# A three-helix minibinder against an arginyl-tRNA synthetase N-terminal domain

The starting design was a 64-residue minibinder that laid three helices against its target, an arginyl-tRNA synthetase N-terminal domain-containing protein from Flavobacteriaceae.

Target sequence: MRNLQEILKQHTQKAVEQLFSVQLENIELQQTKKEFEGDITIVIFPMLRQIKGNPEQIGQQIGTFLQENVKEVESFNVIKGFLNFSNFGFLLH

Starting design: PNPEKMSKKELRKEIFKLMEKQVEKQFGEEEDEEKRKELKKKIKEILDEMTDKKDLISLYKEMQ

Predicted complex (target, then binder):
């Protein structure tokens, strides 16, 4: 099962290990079903069990890491504890 | 409202309401309903585990 969600999940686990010295138990990942190339969201709040801090700051750090290291990530934003990725924005225009 | 004047219980309740609303915005009708229910349950558990009022205040302000 290889897809963008698995790629993001694997890299997010790596990001959290490097940024926060934590091995995440679970990563909540969601994709809209409207378009196959829709946005993907990582939910930061479940991470608060293992990562002490502000969800917005945590999301910004993870998003920046992924944007720098994952070619499929075009851009990201953090909204109220939700880390949203635009990963094929040129396909959704 | 001033979150500094709210109790921890009030903060948890209001934060949960705001987070439910955001979950519905982020995932809408196209998200697996069971997955949304599980996410809301995890959010509730995490809020109940947060014992430091400063953390609750910070989260409330972010959710505004």
């Amino acid at each position: 099962m290889r897809n963008l969600q698995e790629i993001l999940k694997q890299h997010t686990q790596k990001a959290v290990e490097q940024l926060f010295s934590v091995q995440l138990e679970n990563i909540e990942l969601q994709q809209t079903k409207k378009e196959f190339e829709g946005d993907i969201t990582i939910v930061i709040f479940p991470m608060l069990r293992q990562i002490k801090g502000n969800p917005e700051q945590i999301g910004q750090q993870i998003g920046t890491f992924l944007q720098e290291n994952v070619k499929e990530v075009e851009s990201f934003n953090v909204i109220k504890g939700f880390l949203n990725f635009s990963n094929f924005g040129f396909l959704l225009h | 409202p001033n979150p500094e004047k709210m109790s921890k219980k009030e903060l948890r309740k209001e934060i949960f309401k705001l987070m439910e609303k955001q979950v519905e915005k982020q995932f809408g009708e196209e998200e697996d309903e069971e997955k949304r229910k599980e996410l809301k349950k995890k959010i509730k558990e995490i809020l109940d585990e947060m014992t430091d009022k400063k953390d609750l205040i910070s989260l409330y302000k972010e959710m505004q």

The binder's helix 1 and the following loop gathered Q22, V23, Q26 and F27 around target F82, a strand residue. Binder M19, I46 and L59, one from each helix, converged on target F45. Helix 2 added salt bridges, from K42 to target E28 and from E45 and E49 to target R49.

All structures here were computed, so every effect on binding is a prediction rather than a measurement. Each candidate was made from, and compared with, the best design so far: the incumbent.

## Helix 2 and its surroundings

The first candidate was L39Y/E62L. Binder L39 had rested on target V43, while E62 had hydrogen-bonded to target N54 and the E56 backbone. Predicted affinity fell sharply. No reliable pose emerged, so crowding by tyrosine and the loss of glutamate's hydrogen bonds were only possible explanations.

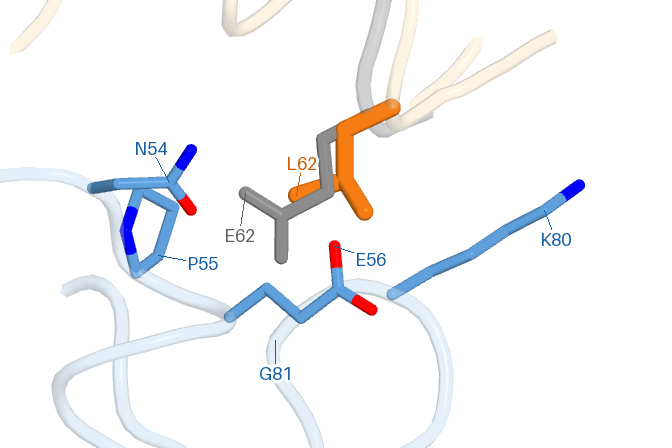
E62L near target N54, P55 and E56, with the old side chain gray, the new one orange and target residues blue. The close-ups each come from a single predicted structure, whose polar contacts are dashed; a bond that most other predictions lack is treated as absent in the text.

K42E reversed the charge of the lysine paired with target E28. The modelled interaction was essentially unchanged. The glutamate lay against target P46 instead, suggesting that the salt bridge was dispensable in this design.

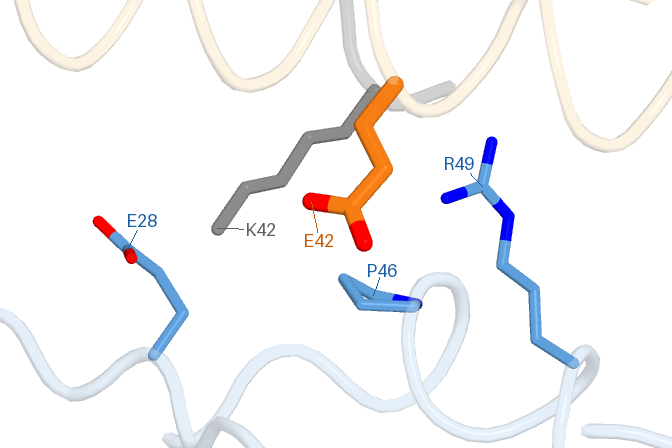
K42E with target E28, P46 and R49.

L39M exchanged the branched leucine on target V43 for a more flexible side chain. It scored below the incumbent. Methionine reached both V43 and F82 on the target, but binder Q26 lost its hydrogen bond to target T41. The longer reach may have disturbed the neighboring fit.

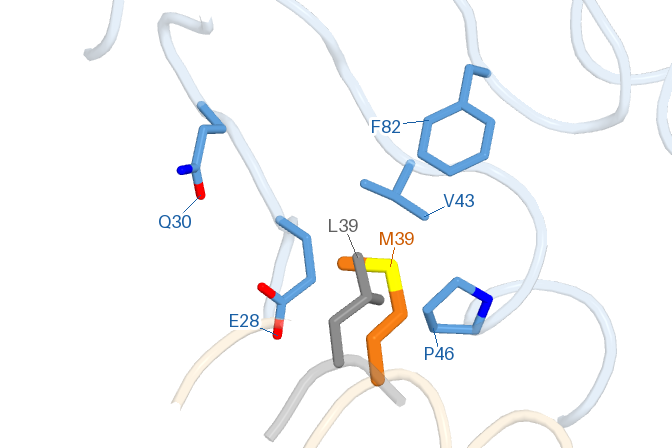
L39M near target V43, P46 and F82.

In F27Y/E30D/E49R, the phenylalanine had touched target Q30, T41, V43 and F82, binder E30 had grazed target K33, and binder E49 had paired with target R49. The result was a predicted loss. Tyrosine kept only Q30, adding a hydrogen bond to it, aspartate made no lasting contact, and the new arginine faced the target's own. Poorer packing and charge repulsion could both have contributed.

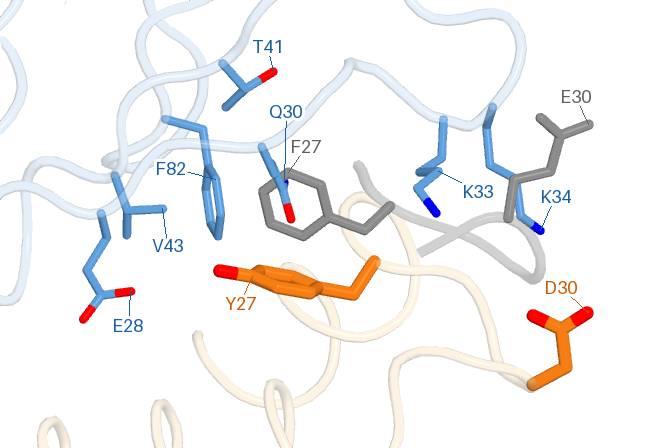
F27Y/E30D with target Q30, K33, T41, V43 and F82.

K42R offered target E28 a different positive partner in place of lysine. Predicted affinity held roughly steady. Arginine preserved the salt bridge, as expected of a conservative exchange, and the substitution was not retained.

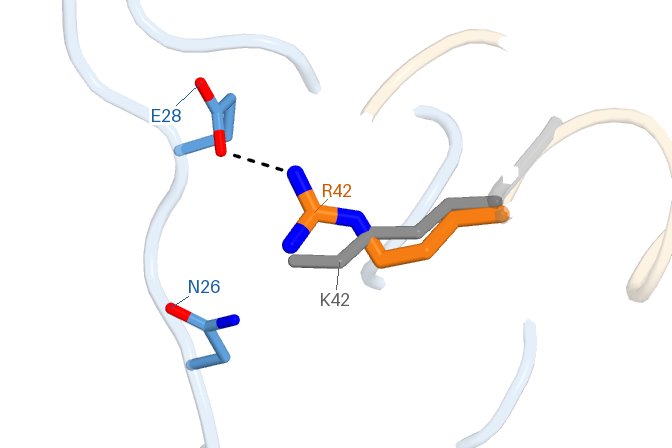
K42R beside target N26 and E28.

E31Y/E45R/E49K replaced a loop glutamate that brushed target Q30 and Q31, along with both glutamates paired with target R49. The modelled interaction became much weaker. The binder could not be placed with confidence, but putting two positive charges beside an arginine was a plausible cause.

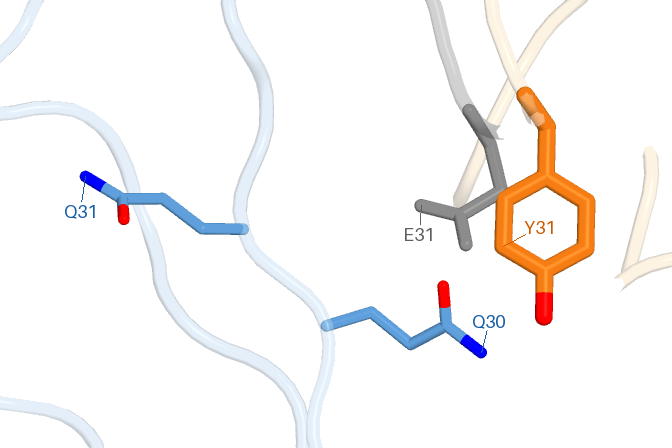
E31Y laid onto the incumbent's pose near target Q30 and Q31.

M19F/K42H changed the helix 1 methionine on target F45 and the lysine bridging to target E28. It scored about level with the incumbent, which stayed. Phenylalanine spread across target V43, F45 and F82, while histidine gave up the bridge and only skimmed target R49. The two effects may have been small or may have cancelled.

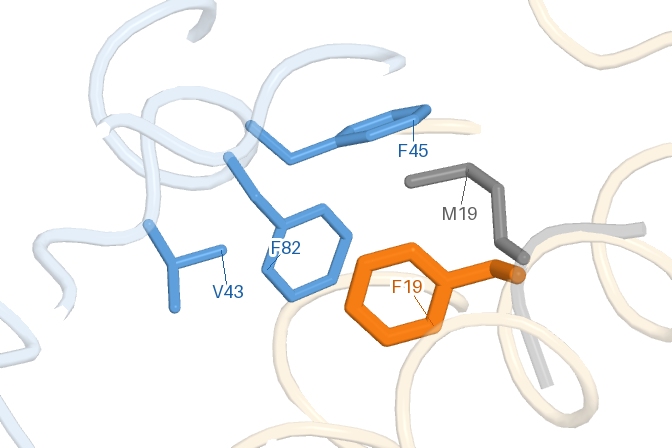
M19F among target V43, F45 and F82.

## The end of helix 1 and its loop

F27P/L39Y/D55L altered two binder residues that touched target V43, the first also lying on target Q30, T41 and F82, plus a helix 3 aspartate with no stable contact. This candidate was predicted to bind more weakly. Its pose was uncertain; proline might have distorted the loop, or tyrosine might have been too bulky.

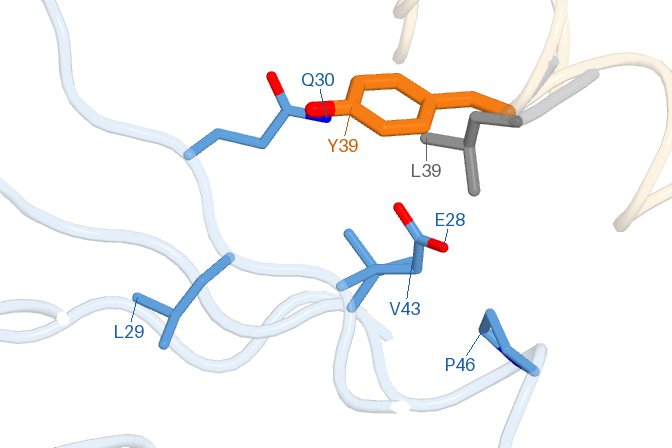
L39Y overlaid on the incumbent's pose beside target Q30, V43 and P46.

Next came Q26I/F27L. Binder Q26 had hydrogen-bonded to target T41 and N84 and, like its neighbor F27, leaned on target F82. Predicted affinity rose, and this candidate became the incumbent.

Isoleucine settled against target F36 and F82, and its backbone hydrogen-bonded to that of target K33. Leucine kept all the phenylalanine's partners. Nearby, the backbones of binder E24 and G28 bonded to target K33 and Q31, respectively, and binder K25 met target F36. Together, the substitutions appeared to trade polar side-chain contacts for nonpolar packing and closer backbone pairing, though neither was tested alone.

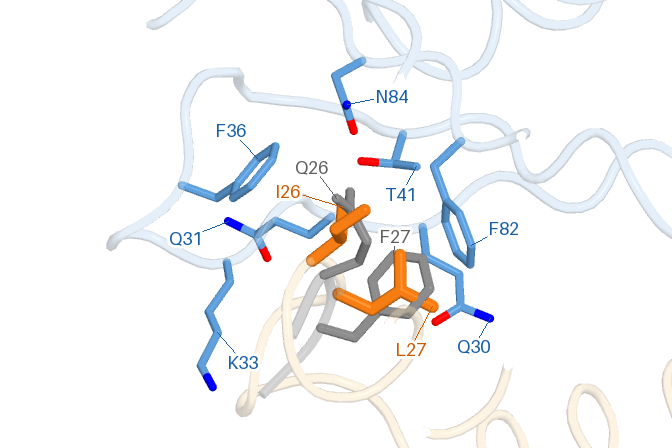
Q26I/F27L with target Q30, K33, F36, T41 and F82.

I26V/K42Y shortened the isoleucine on target F36 and F82 and replaced the lysine paired with target E28. A large predicted loss followed. Without a trustworthy pose, thinner packing against the two rings could not be distinguished from a poorly accommodated tyrosine.

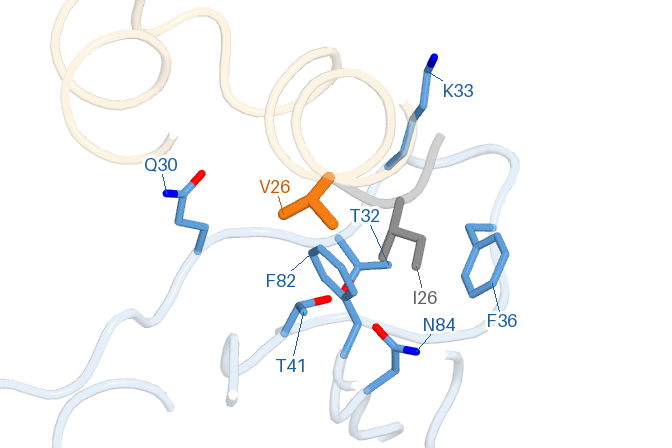
I26V placed on the incumbent's pose near target K33, F36 and F82.

## The patches around target F45 and F82

I46V trimmed a methyl group from the helix 2 residue lying on target F45, P46 and R49. The candidate was predicted to bind more tightly, and the substitution was carried forward. Valine kept those contacts and added target L48, while binder M19 now reached target F82. The smaller side chain may have let the helices settle closer to the target.

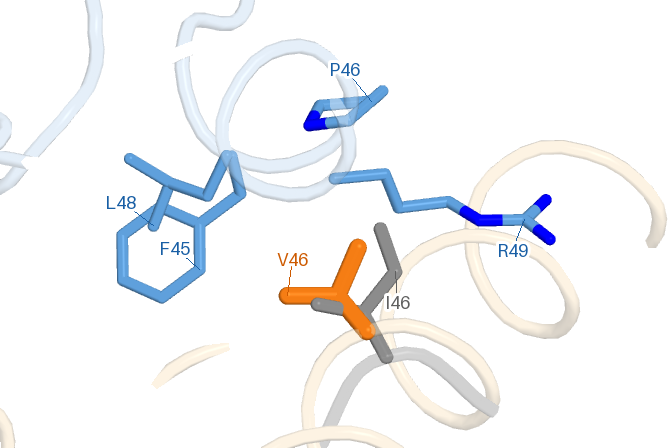
I46V against target F45, P46, L48 and R49.

G28N/K42T changed the loop glycine whose backbone paired with target Q31, together with the lysine bridging to target E28. It scored far below the incumbent. Asparagine kept the backbone bond and added packing against Q31. Threonine touched target P46, which binder V46 no longer reached, and binder K35 left target Q30. Losing glycine's flexibility or shifting helix 2 might have mattered, but the contacts did not clearly explain so large a drop.

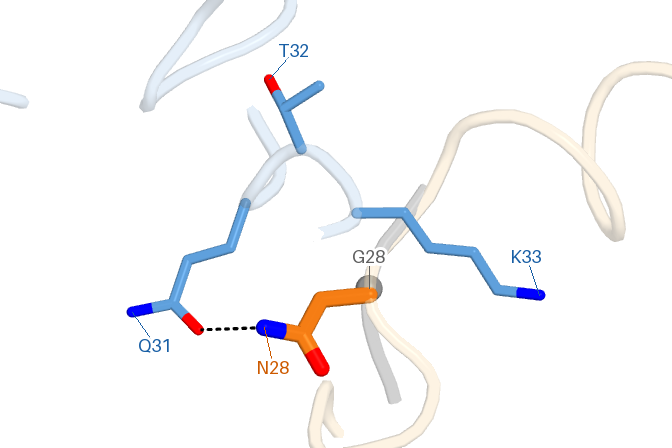
G28N beside target Q31, T32 and K33.

M63T put a short polar residue in place of the helix 3 methionine resting on target K80. There was no appreciable predicted change, and methionine stayed. Threonine scarcely reached K80, suggesting that this packing contributed little.

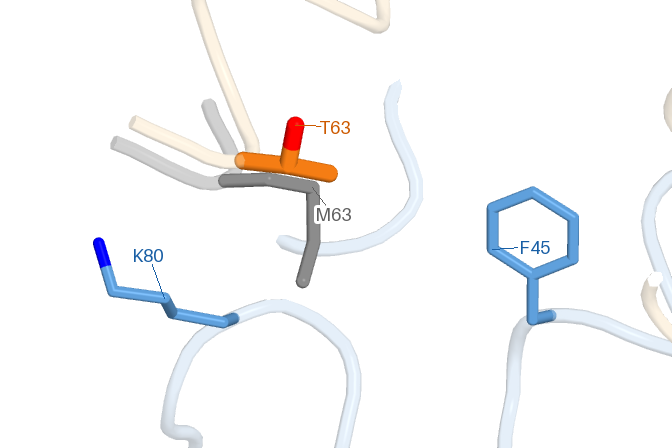
M63T with target F45 and K80.

L27E/K42A/V46F replaced the leucine on target Q30, T41 and F82, the lysine paired with target E28, and the valine on the target's F45 patch. Predicted affinity dropped steeply. No dependable arrangement was found; burying a charge near F82 and forcing a ring into the valine's space were both plausible costs.

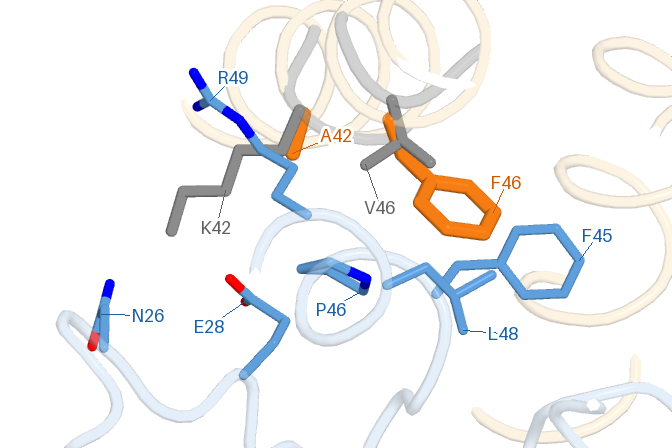
K42A/V46F superimposed on the incumbent's pose near target E28, F45, P46 and R49.

M19L/V46W/L59V changed one residue from each binder helix, all three touching target F45. The modelled interaction got far weaker, and the binder's placement was unresolved. Tryptophan may have overfilled a site that suited valine, although the other substitutions could also have loosened the packing.

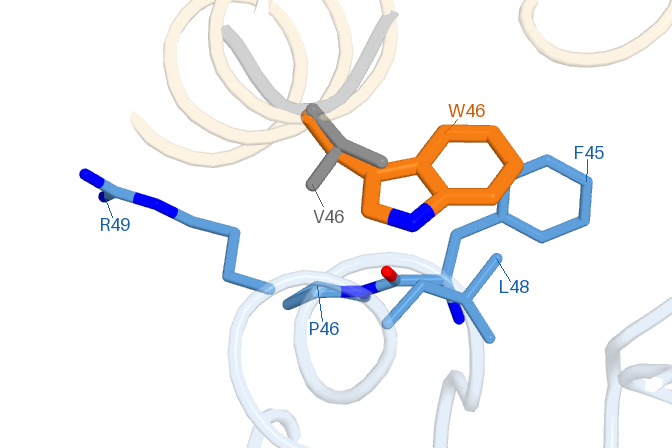
V46W laid onto the incumbent's pose against target F45, P46, L48 and R49.

L27F/K42A restored phenylalanine where leucine touched target Q30, T41 and F82, and removed the lysine paired with target E28. The predicted loss was large. The ring contacted only target Q30 and V43, alanine touched target P46, and the backbone bonds from binder E24 and G28 disappeared. Phenylalanine may have fitted poorly beside binder I26, disrupting the loop's pairing, but alanine's share could not be separated out.

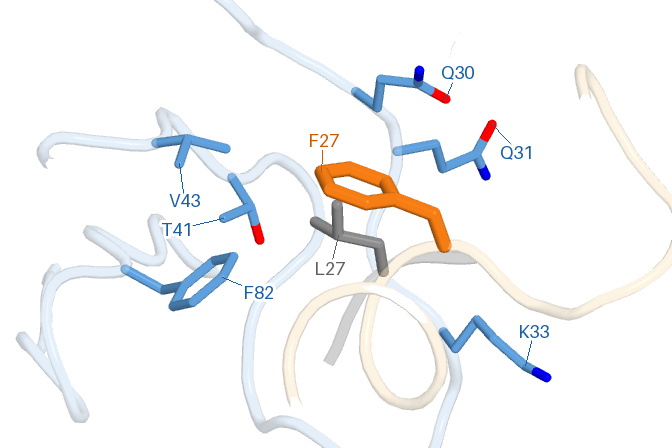
L27F among target Q30, T41, V43 and F82.

## The edge around target E56 and K80

Q22A/E29G/E62V involved three parts of the binder. Q22 in helix 1 had lain on target K80 and F82, and E29 in the loop had lacked a steady partner. E62 in helix 3 had hydrogen-bonded to target N54 while sitting near the like charge of target E56. This candidate brought a predicted gain and became the incumbent.

Alanine retained the contact with target F82, glycine lightly touched target Q31, and valine fitted against target E56 and K80. Relief of charge repulsion, new packing and a more flexible loop could each have helped. The earlier E62L had also removed that charge, but had come with L39Y, so neither candidate isolated position 62.

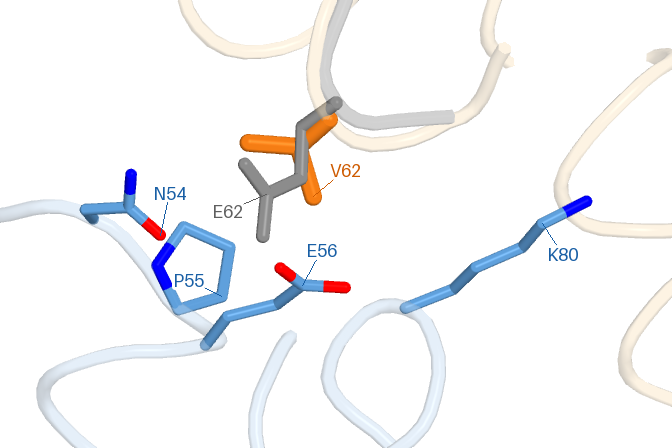
E62V with target N54, P55, E56 and K80.

## The whole interface

The best design carried Q22A/Q26I/F27L/E29G/I46V/E62V. It scored far above the starting design, and its interface was modelled with confidence.

Final sequence: PNPEKMSKKELRKEIFKLMEKAVEKILGGEEDEEKRKELKKKIKEVLDEMTDKKDLISLYKVMQ

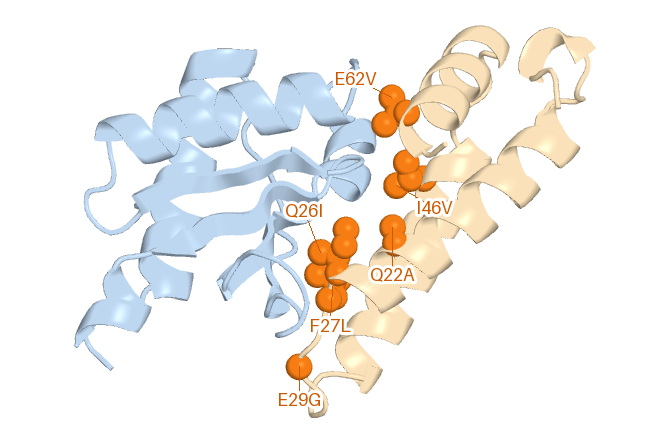
The whole final complex, with the target pale blue, the binder pale orange and side chains that differ from the start as orange spheres.

The predictions favored a binder that covered two aromatic patches with moderately sized nonpolar side chains. Binder A22, V23, I26 and L27 surrounded target F82, with I26 also reaching target F36 and I79. Isoleucine at 26 and leucine at 27 were favored as a pair, alongside backbone hydrogen bonds from binder E24, I26 and G28 to the target's Q31–K33 stretch. Target F45 was covered by binder M19, I43, V46, L47 and L59. Valine over isoleucine at 46 was the only predicted gain traced to a single substitution.

Around that core, the favored designs kept acidic residues at binder positions 45 and 49, facing target R49, and the best had an uncharged valine at 62, beside target E56. Binder position 63 tolerated threonine. Position 42 tolerated either charge in the starting design, but every later combination that replaced its lysine scored far lower, making lysine the cautious choice.

The predictions argued against methionine in place of binder L39. With less certainty, because these substitutions came in combinations, they also disfavored tyrosine at 39, aromatic bulk at 46, polar residues or proline at 27, and positive charges facing target R49.